Mutating a minibinder against ribosome-binding factor A

The target is a bacterial ribosome-binding factor A, or possibly one domain of it: MKERKKYEIIKVLSEILEKFNIFENVVFTLVDVKLPKKGGYLKVFLSIFPESKAKQLISFFQKNEKSIRKELKENVYLRHLPAKIVFYQSFEFKEAEKVYRLLNKIKLGEK

The starting design is a 93-residue minibinder: MSEVEKLKYFLEELIKSKPNFSVNFFPVDKDGDRYYGLFNVGGEKLEVEVSKEVFILMRNLLEEAIKYYGLSEEVREEKAKDYLEKIIKILES

Folding the sequences together gives this model.
């Protein structure tokens, strides 16, 4: 997948997921997508907080993946339409956020 | 109202009034230096593009807003103020 197309998919899919989301007081980040060749699965990686809502949000998007995939098809050209979308939880930002909070405490004179 | 001023308003309202909200972030490109944010705060919507530094600060502010949702405005403001001040300083620079 070309990088430009990947980020087009990320944008369109993020907009679609915002429409489908029914949960309040939740923050999610579409971190990455991966498309295997020739009829594979579109893998979508989400960072979600609060952690208490992560499983519910993933399950909800997975339950609705067929409708999400249909809307994706209508809004972006895909050379090979994926057979399914699969949603995964990403923990990528938890470590970076810890480091950033520590650096901010040092800057603000907090320990 | 500029996008920066709208974002400042949304973040302040989130702390002040405890609206129901959801926020969806995603990267602009492979460089990872910029993020889009889709905010839905009390039924009002905003789309903004921010630096990675502001993105991280906003995630931290939003985490505090969620964690302290049931407490007084004074406590919520205290817990969020350093993040909010840092965000505003960067956005106004």
């Amino acid at each position: 997948m070309k990088e430009r197309k990947k980020y087009e998919i990320i944008k369109v899919l993020s907009e679609i997921l915002e429409k489908f989301n029914i949960f309040e007081n939740v923050v999610f980040t579409l971190v990455d997508v991966k498309l295997p060749k020739k009829g594979g699965y579109l893998k979508v990686f989400l960072s979600i907080f609060p952690e208490s809502k992560a499983k519910q949000l993933i399950s909800f998007f997975q339950k609705n993946e067929k409708s999400i995939r249909k809307e994706l098809k209508e809004n972006v050209y895909l050379r090979h339409l994926p057979a399914k979308i699969v949603f995964y939880q990403s923990f990528e930002f938890k470590e970076a956020e810890k480091v950033y909070r520590l650096l901010n405490k040092i800057k603000l004179g907090e320990k | 109202m500029s996008e920066v001023e709208k974002l400042k308003y949304f973040l302040e309202e989130l702390i002040k009034s405890k609206p129901n909200f959801s926020v969806n972030f995603f990267p602009v490109d492979k460089d990872g230096d910029r993020y889009y944010g889709l905010f839905n705060v009390g039924g009002e919507k905003l789309e903004v593009e921010v630096s990675k530094e502001v993105f991280i600060l906003m995630r931290n502010l939003l985490e505090e807003a969620i964690k302290y949702y049931g407490l007084s405005e004074e406590v919520r403001e205290e817990k969020a103020k350093d993040y909010l001040e840092k965000i505003i300083k960067i956005l106004e620079s």

The site centers on a target strand, V26 to V31, which pairs through its backbone with the binder's first strand. On one side lies a target helix carrying Y7, I10, K11, S14 and E18. On the other, the binder's second helix meets target S47, F49, F93, E97 and Y100. All structures and binding outcomes here come from computation, and none is measured. Each candidate mutates one binder residue in the running best, initially the starting design.

We begin with D29G, in a binder loop where the aspartate grazes target Y7. The predicted effect on target engagement is a large reduction. Glycine keeps the same faint contact, so the interface offers no explanation; the aspartate may help shape the loop.

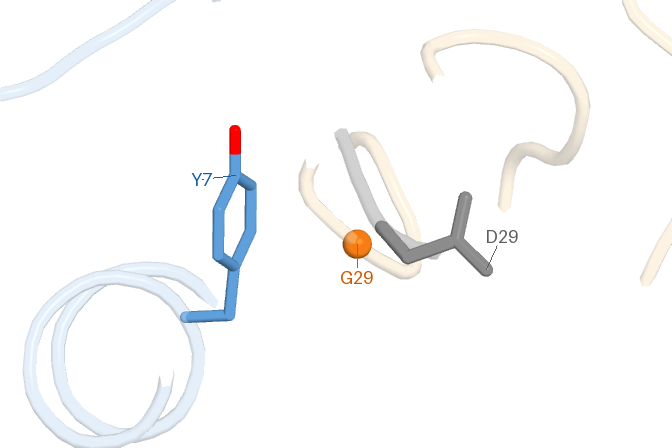
D29G near target Y7, with the old side chain gray, the new one orange and target residues blue. Each close-up shows one of several predicted models, with close polar atoms joined by dashes; the text counts only contacts that most of the models share.

I66T alters a second-helix residue that rests against target N25, F49 and P50. Owing to this mutation, the modelled complex weakens. Threonine reaches only P50, suggesting that a smaller, more polar side chain covers this largely nonpolar patch less well.

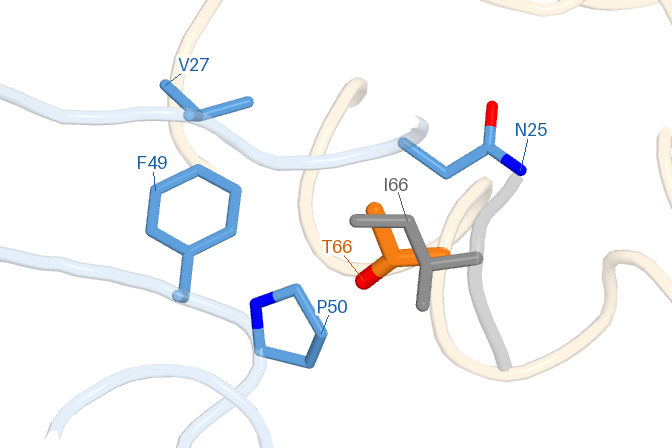
I66T with target N25, V27, F49 and P50.

In the same helix, L57V replaces a leucine lying against target Y100. The variant is predicted to bind far less tightly than the running best. Valine makes no lasting target contact, and binder N20 loses its hydrogen bond to target E24, although binder P19 gains one to target N25. Valine's shorter reach and poorer fit to helices may both matter.

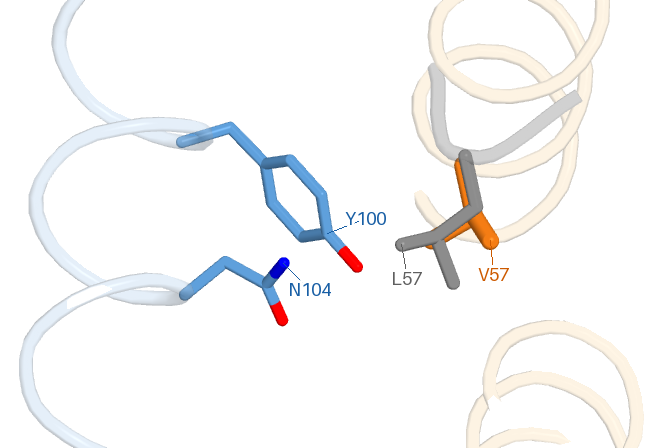
L57V with target Y100 and N104.

R59D changes a second-helix arginine that hydrogen-bonds to target T29 and S47, lies against F49 and F93, and forms a salt bridge with E97. It is expected to impair binding severely. The variant cannot be placed reliably on the target. Aspartate probably falls short of the hydrogen-bonding partners while bringing negative charge toward E97.

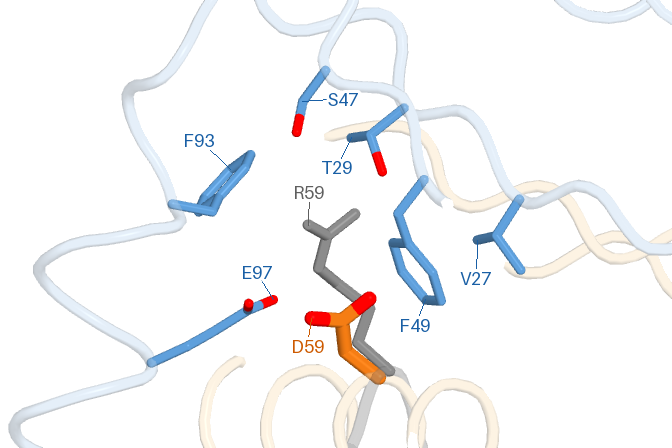
R59D laid onto the earlier design's pose, with target T29, S47, F49, F93 and E97.

E53N affects a second-helix glutamate with no persistent target contact. Computed engagement drops sharply, and the binder's position becomes uncertain. Contacts do not account for this, though glutamate generally supports a helix better than asparagine does.

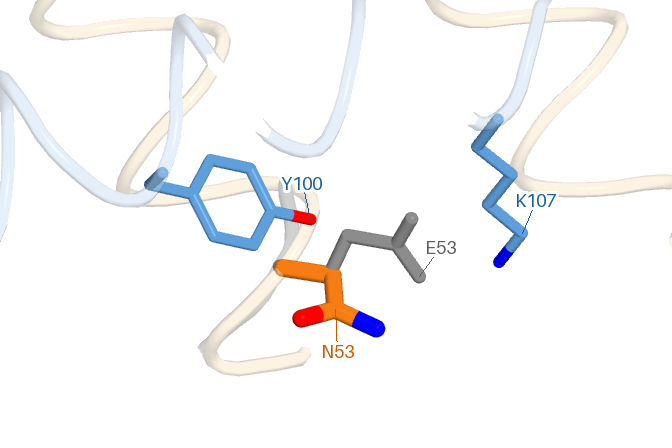
E53N with target Y100 and K107.

L62E replaces a leucine of that helix nestled against target V27 and F49. With this mutation, the predicted complex weakens greatly, and no dependable binding arrangement emerges. The likely cost is burying a charge against hydrophobic side chains.

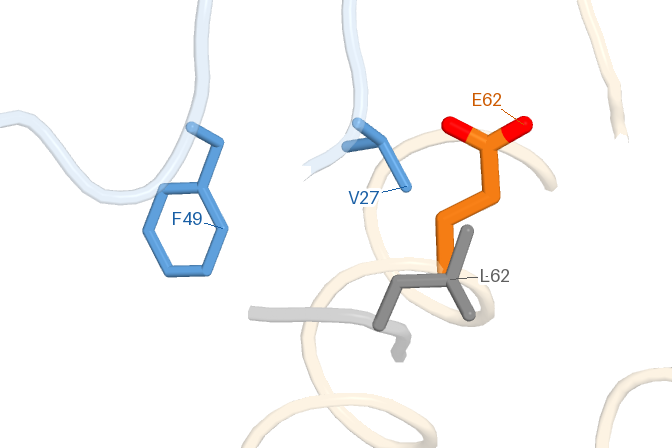
L62E with target V27 and F49.

On the binder's first strand, N24K changes an asparagine that hydrogen-bonds to the backbone of target S14 and touches F28. The variant is modelled as binding much less tightly than the running best. Its placement is unresolved; a long, charged lysine may fit badly beside F28.

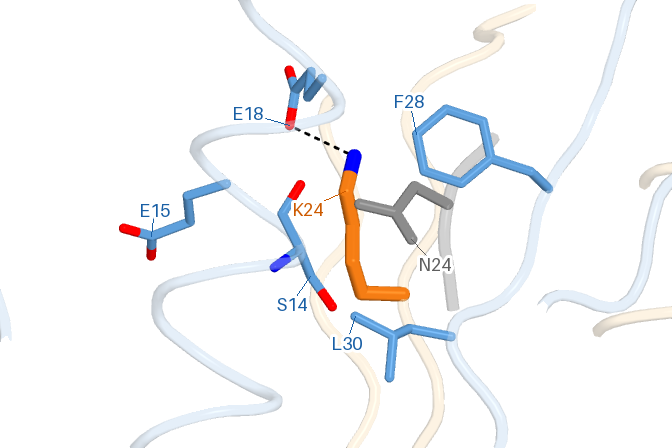
N24K with target S14, E15, E18 and F28.

E53W returns to the glutamate that lacks a stable target partner. The prediction is that it impairs binding. Tryptophan only brushes target L103, and binder N20 loses its hydrogen bond to target E24. Since asparagine also does poorly here, glutamate may contribute through its charge or its effect on the helix.

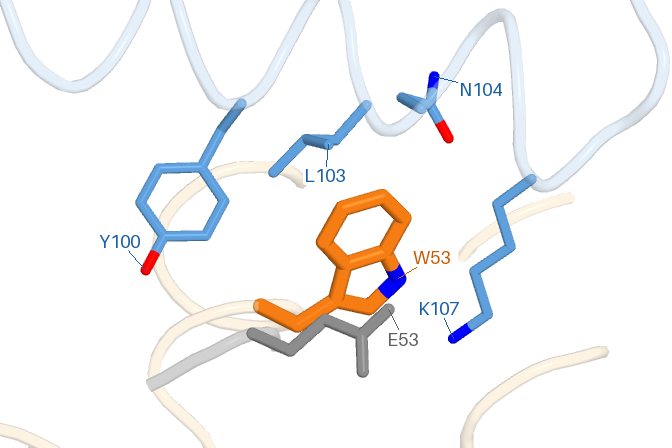
E53W with target Y100, L103, N104 and K107.

F26Q replaces a first-strand ring lying across target I10, K11 and S14. Predicted engagement is greatly reduced. Glutamine still touches I10 and S14 and hydrogen-bonds to S14, but leaves K11. Binder N24 trades its bond to the target S14 backbone for one to E18, while binder Y36 and Y69 reach target K11 and N25, respectively. These gains apparently cannot replace a broad hydrophobic face.

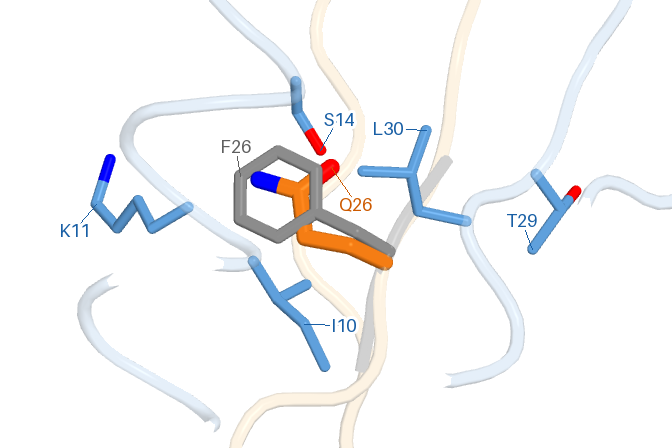
F26Q with target I10, K11 and S14.

K30A shortens a loop lysine that contacts target E3 and Y7. In the model, the complex holds about as well as before. Alanine retains Y7 and loses E3, while binder Y83 meets target N104. The lysine's length and charge seem dispensable, but the running best stays unchanged.

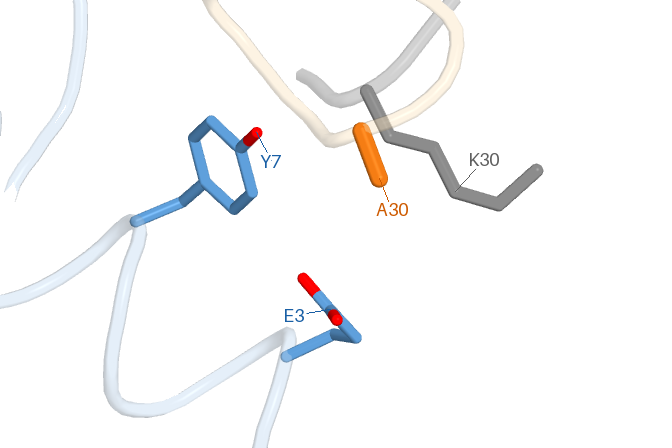
K30A with target E3 and Y7.

N24D puts an acid in place of the asparagine beside target S14 and F28. This variant is predicted to bind far less tightly than the running best. Aspartate touches both residues but loses the hydrogen bond to the S14 backbone, and the bond from binder N20 to target E24 also disappears. Taken with lysine, this suggests that either charge is unwelcome here; target E15 and E18 may also repel an acid.

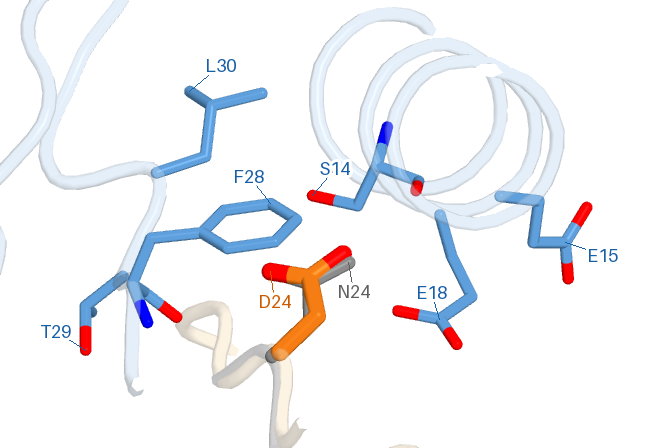
N24D with target S14, E15, E18 and F28.

F55Y adds a hydroxyl to a second-helix ring that sits against target T29 and F93. It is expected to improve binding, and it becomes the running best. Tyrosine keeps both contacts and hydrogen-bonds to T29, plausibly gaining a polar partner without sacrificing aromatic packing. Nearby, binder I56 meets target F93, binder N60 hydrogen-bonds to target E97, and binder E63 no longer sits near that like charge. Target V27 exchanges contact with binder V23 and L62 for binder R59.

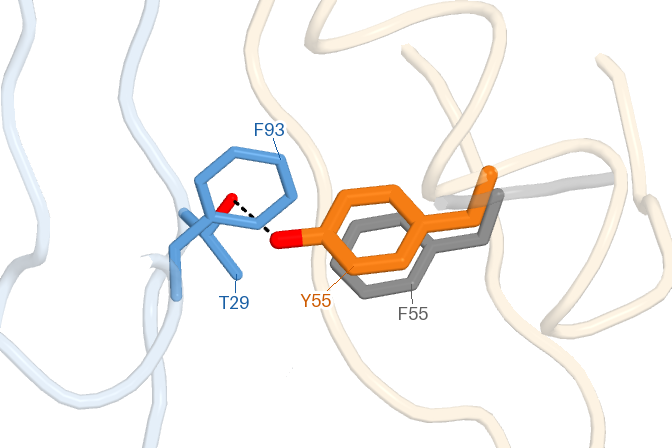
F55Y with target T29 and F93.

On this tyrosine background, D29M revisits the loop aspartate that skims target Y7. Computed engagement falls steeply, with no trustworthy placement of the binder. Both tiny glycine and larger methionine fare badly, so the aspartate may have a structural role that its target contacts do not reveal.

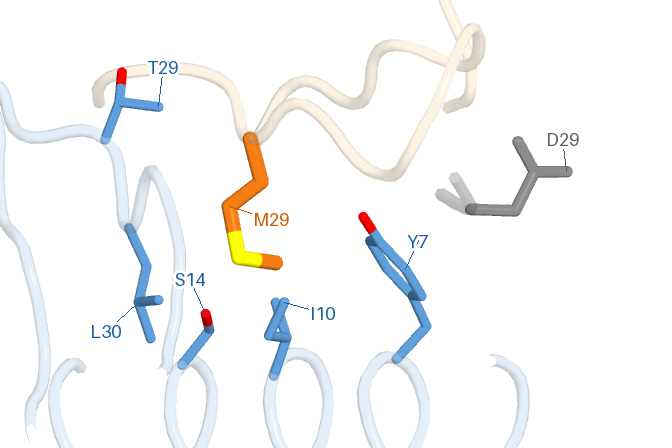
D29M laid onto the earlier design's pose, with target Y7, I10 and S14.

F25D changes a first-strand residue whose ring covers target V27 and T29 and whose backbone hydrogen-bonds to F28 and L30. The mutation greatly weakens the predicted complex, leaving its geometry uncertain. Aspartate removes hydrophobic cover and is a poor strand former, so it may disrupt the backbone pairing too.

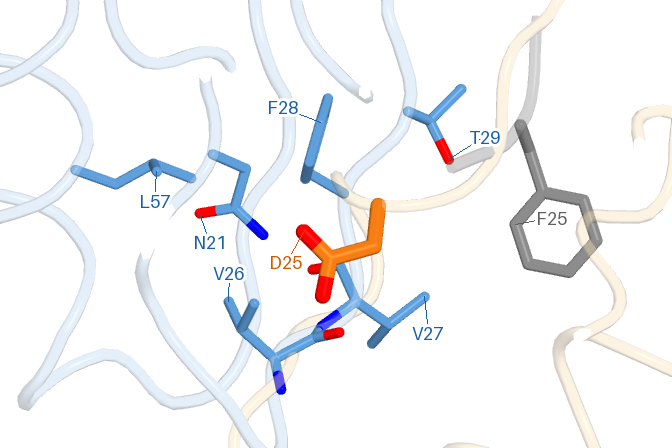
F25D laid onto the earlier design's pose, with target V27, F28 and T29.

P27E replaces a proline on the same strand that leans against target Y7. The variant is computed to bind much less tightly than the running best, and no convincing docked position is found. Glutamate gives up proline's backbone constraint and brings charge to an aromatic surface, either of which could be costly.

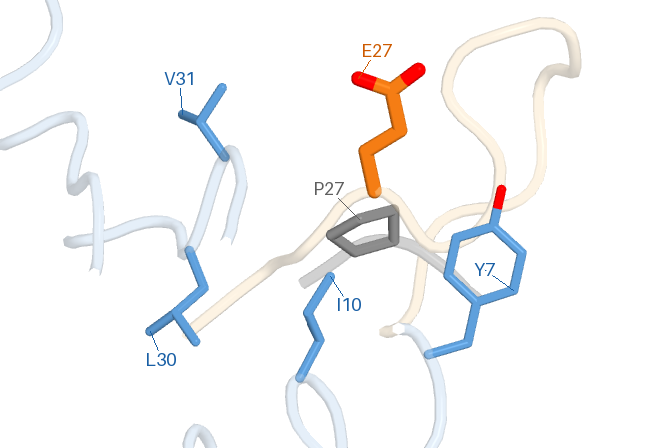
P27E with target Y7, I10, L30 and V31.

P27Q tries a neutral amide in place of that proline beside target Y7. It is predicted to impair binding, though less than glutamate does. Glutamine still contacts Y7, so the loss may reflect proline's shape and rigidity, with charge adding a further penalty in P27E.

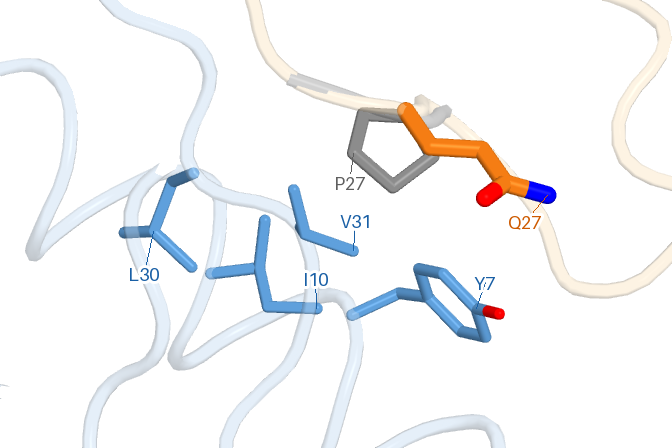
P27Q with target Y7, I10, L30 and V31.

N24V again replaces the asparagine that bonds to the target S14 backbone and touches F28. Predicted engagement improves, and this candidate becomes the running best, carrying F55Y with it. Valine gives up the hydrogen bond and fits against target E18 and F28. Binder K45 gains a salt bridge with target E18 and binder R59 a bond to the target S47 backbone, while binder L57 leaves target Y100. Unlike lysine and aspartate, valine is uncharged and strongly favors strands, which probably suits this spot.

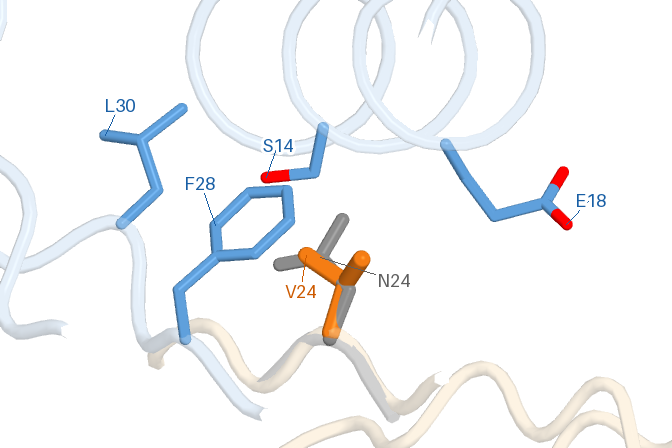
N24V with target S14, E18, F28 and L30.

Y55M replaces the tyrosine that hydrogen-bonds to target T29 and rests against T29 and F93. With methionine, the modelled complex weakens. It keeps F93 but loses T29 altogether. Among other shifts, binder Y35 gains contact with target F93 and binder E53 loses contact with target Y100. Both phenylalanine and tyrosine span T29 and F93, suggesting that the ring provides coverage and the hydroxyl refines it.

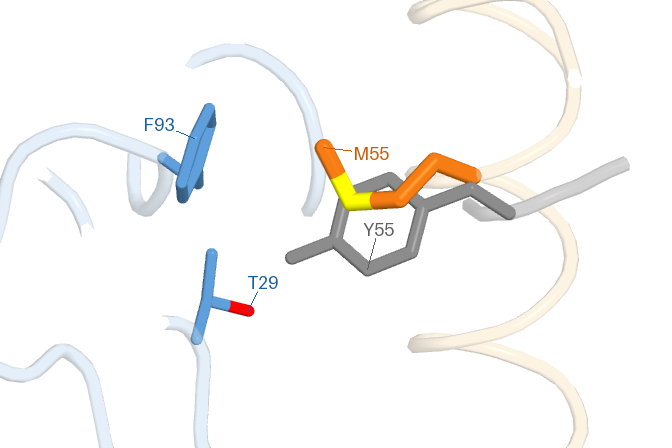
Y55M with target T29 and F93.

R59V changes the arginine that now hydrogen-bonds to target T29 and to the side chain and backbone of S47, while touching F93. The variant is expected to bind less tightly than the running best. Valine contacts target F49 and F93 but makes none of those bonds, and binder I66 slips away from target V26 and F49. Valine costs less than aspartate did on the earlier background, perhaps because it tolerates aromatic neighbors, but neither offers arginine's reach and hydrogen-bond donors.

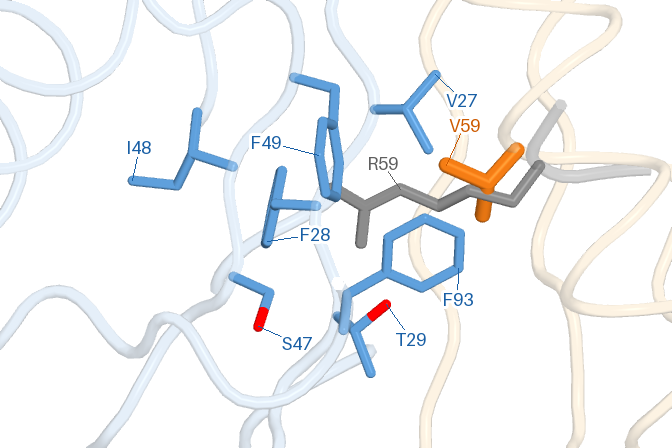
R59V with target T29, S47, F49 and F93.

The best design overall carries N24V and F55Y and is predicted, with a confidently modelled interface, to bind better than the start: MSEVEKLKYFLEELIKSKPNFSVVFFPVDKDGDRYYGLFNVGGEKLEVEVSKEVYILMRNLLEEAIKYYGLSEEVREEKAKDYLEKIIKILES

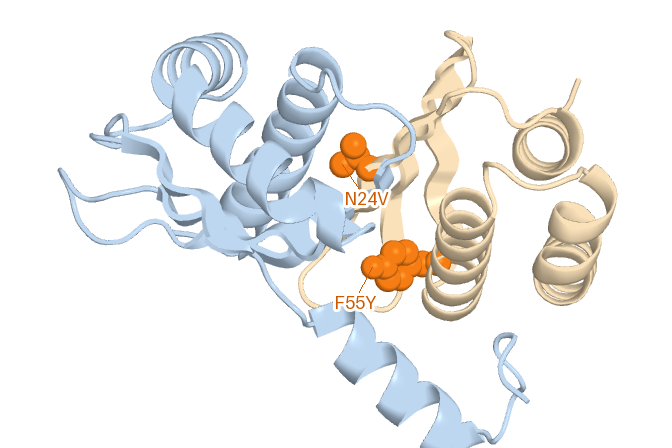
The whole final complex, with the target pale blue, the binder pale orange and the side chains that differ from the start as orange spheres.

For this target, the predictions favor a binder strand that pairs with target N25 to L30 and presents nonpolar side chains. They favor valine at binder position 24 beside target F28, phenylalanine at 25 over V27 and T29, phenylalanine at 26 against I10, K11 and S14, and proline at 27 against Y7.

On the binder's second helix, they favor tyrosine at 55, spanning target T29 and F93 with a hydrogen bond to T29, and arginine at 59, reaching T29 and S47. Leucine at 62 and isoleucine at 66 suit the region around target F49. Binder D29, E53 and L57 are best retained even though their contacts are sparse or variable, whereas K30 tolerates alanine. The predictions argue against either charge at binder position 24, acids at 25, 27, 59 and 62, and trading hydrophobic coverage for a polar side chain at 26 or 66.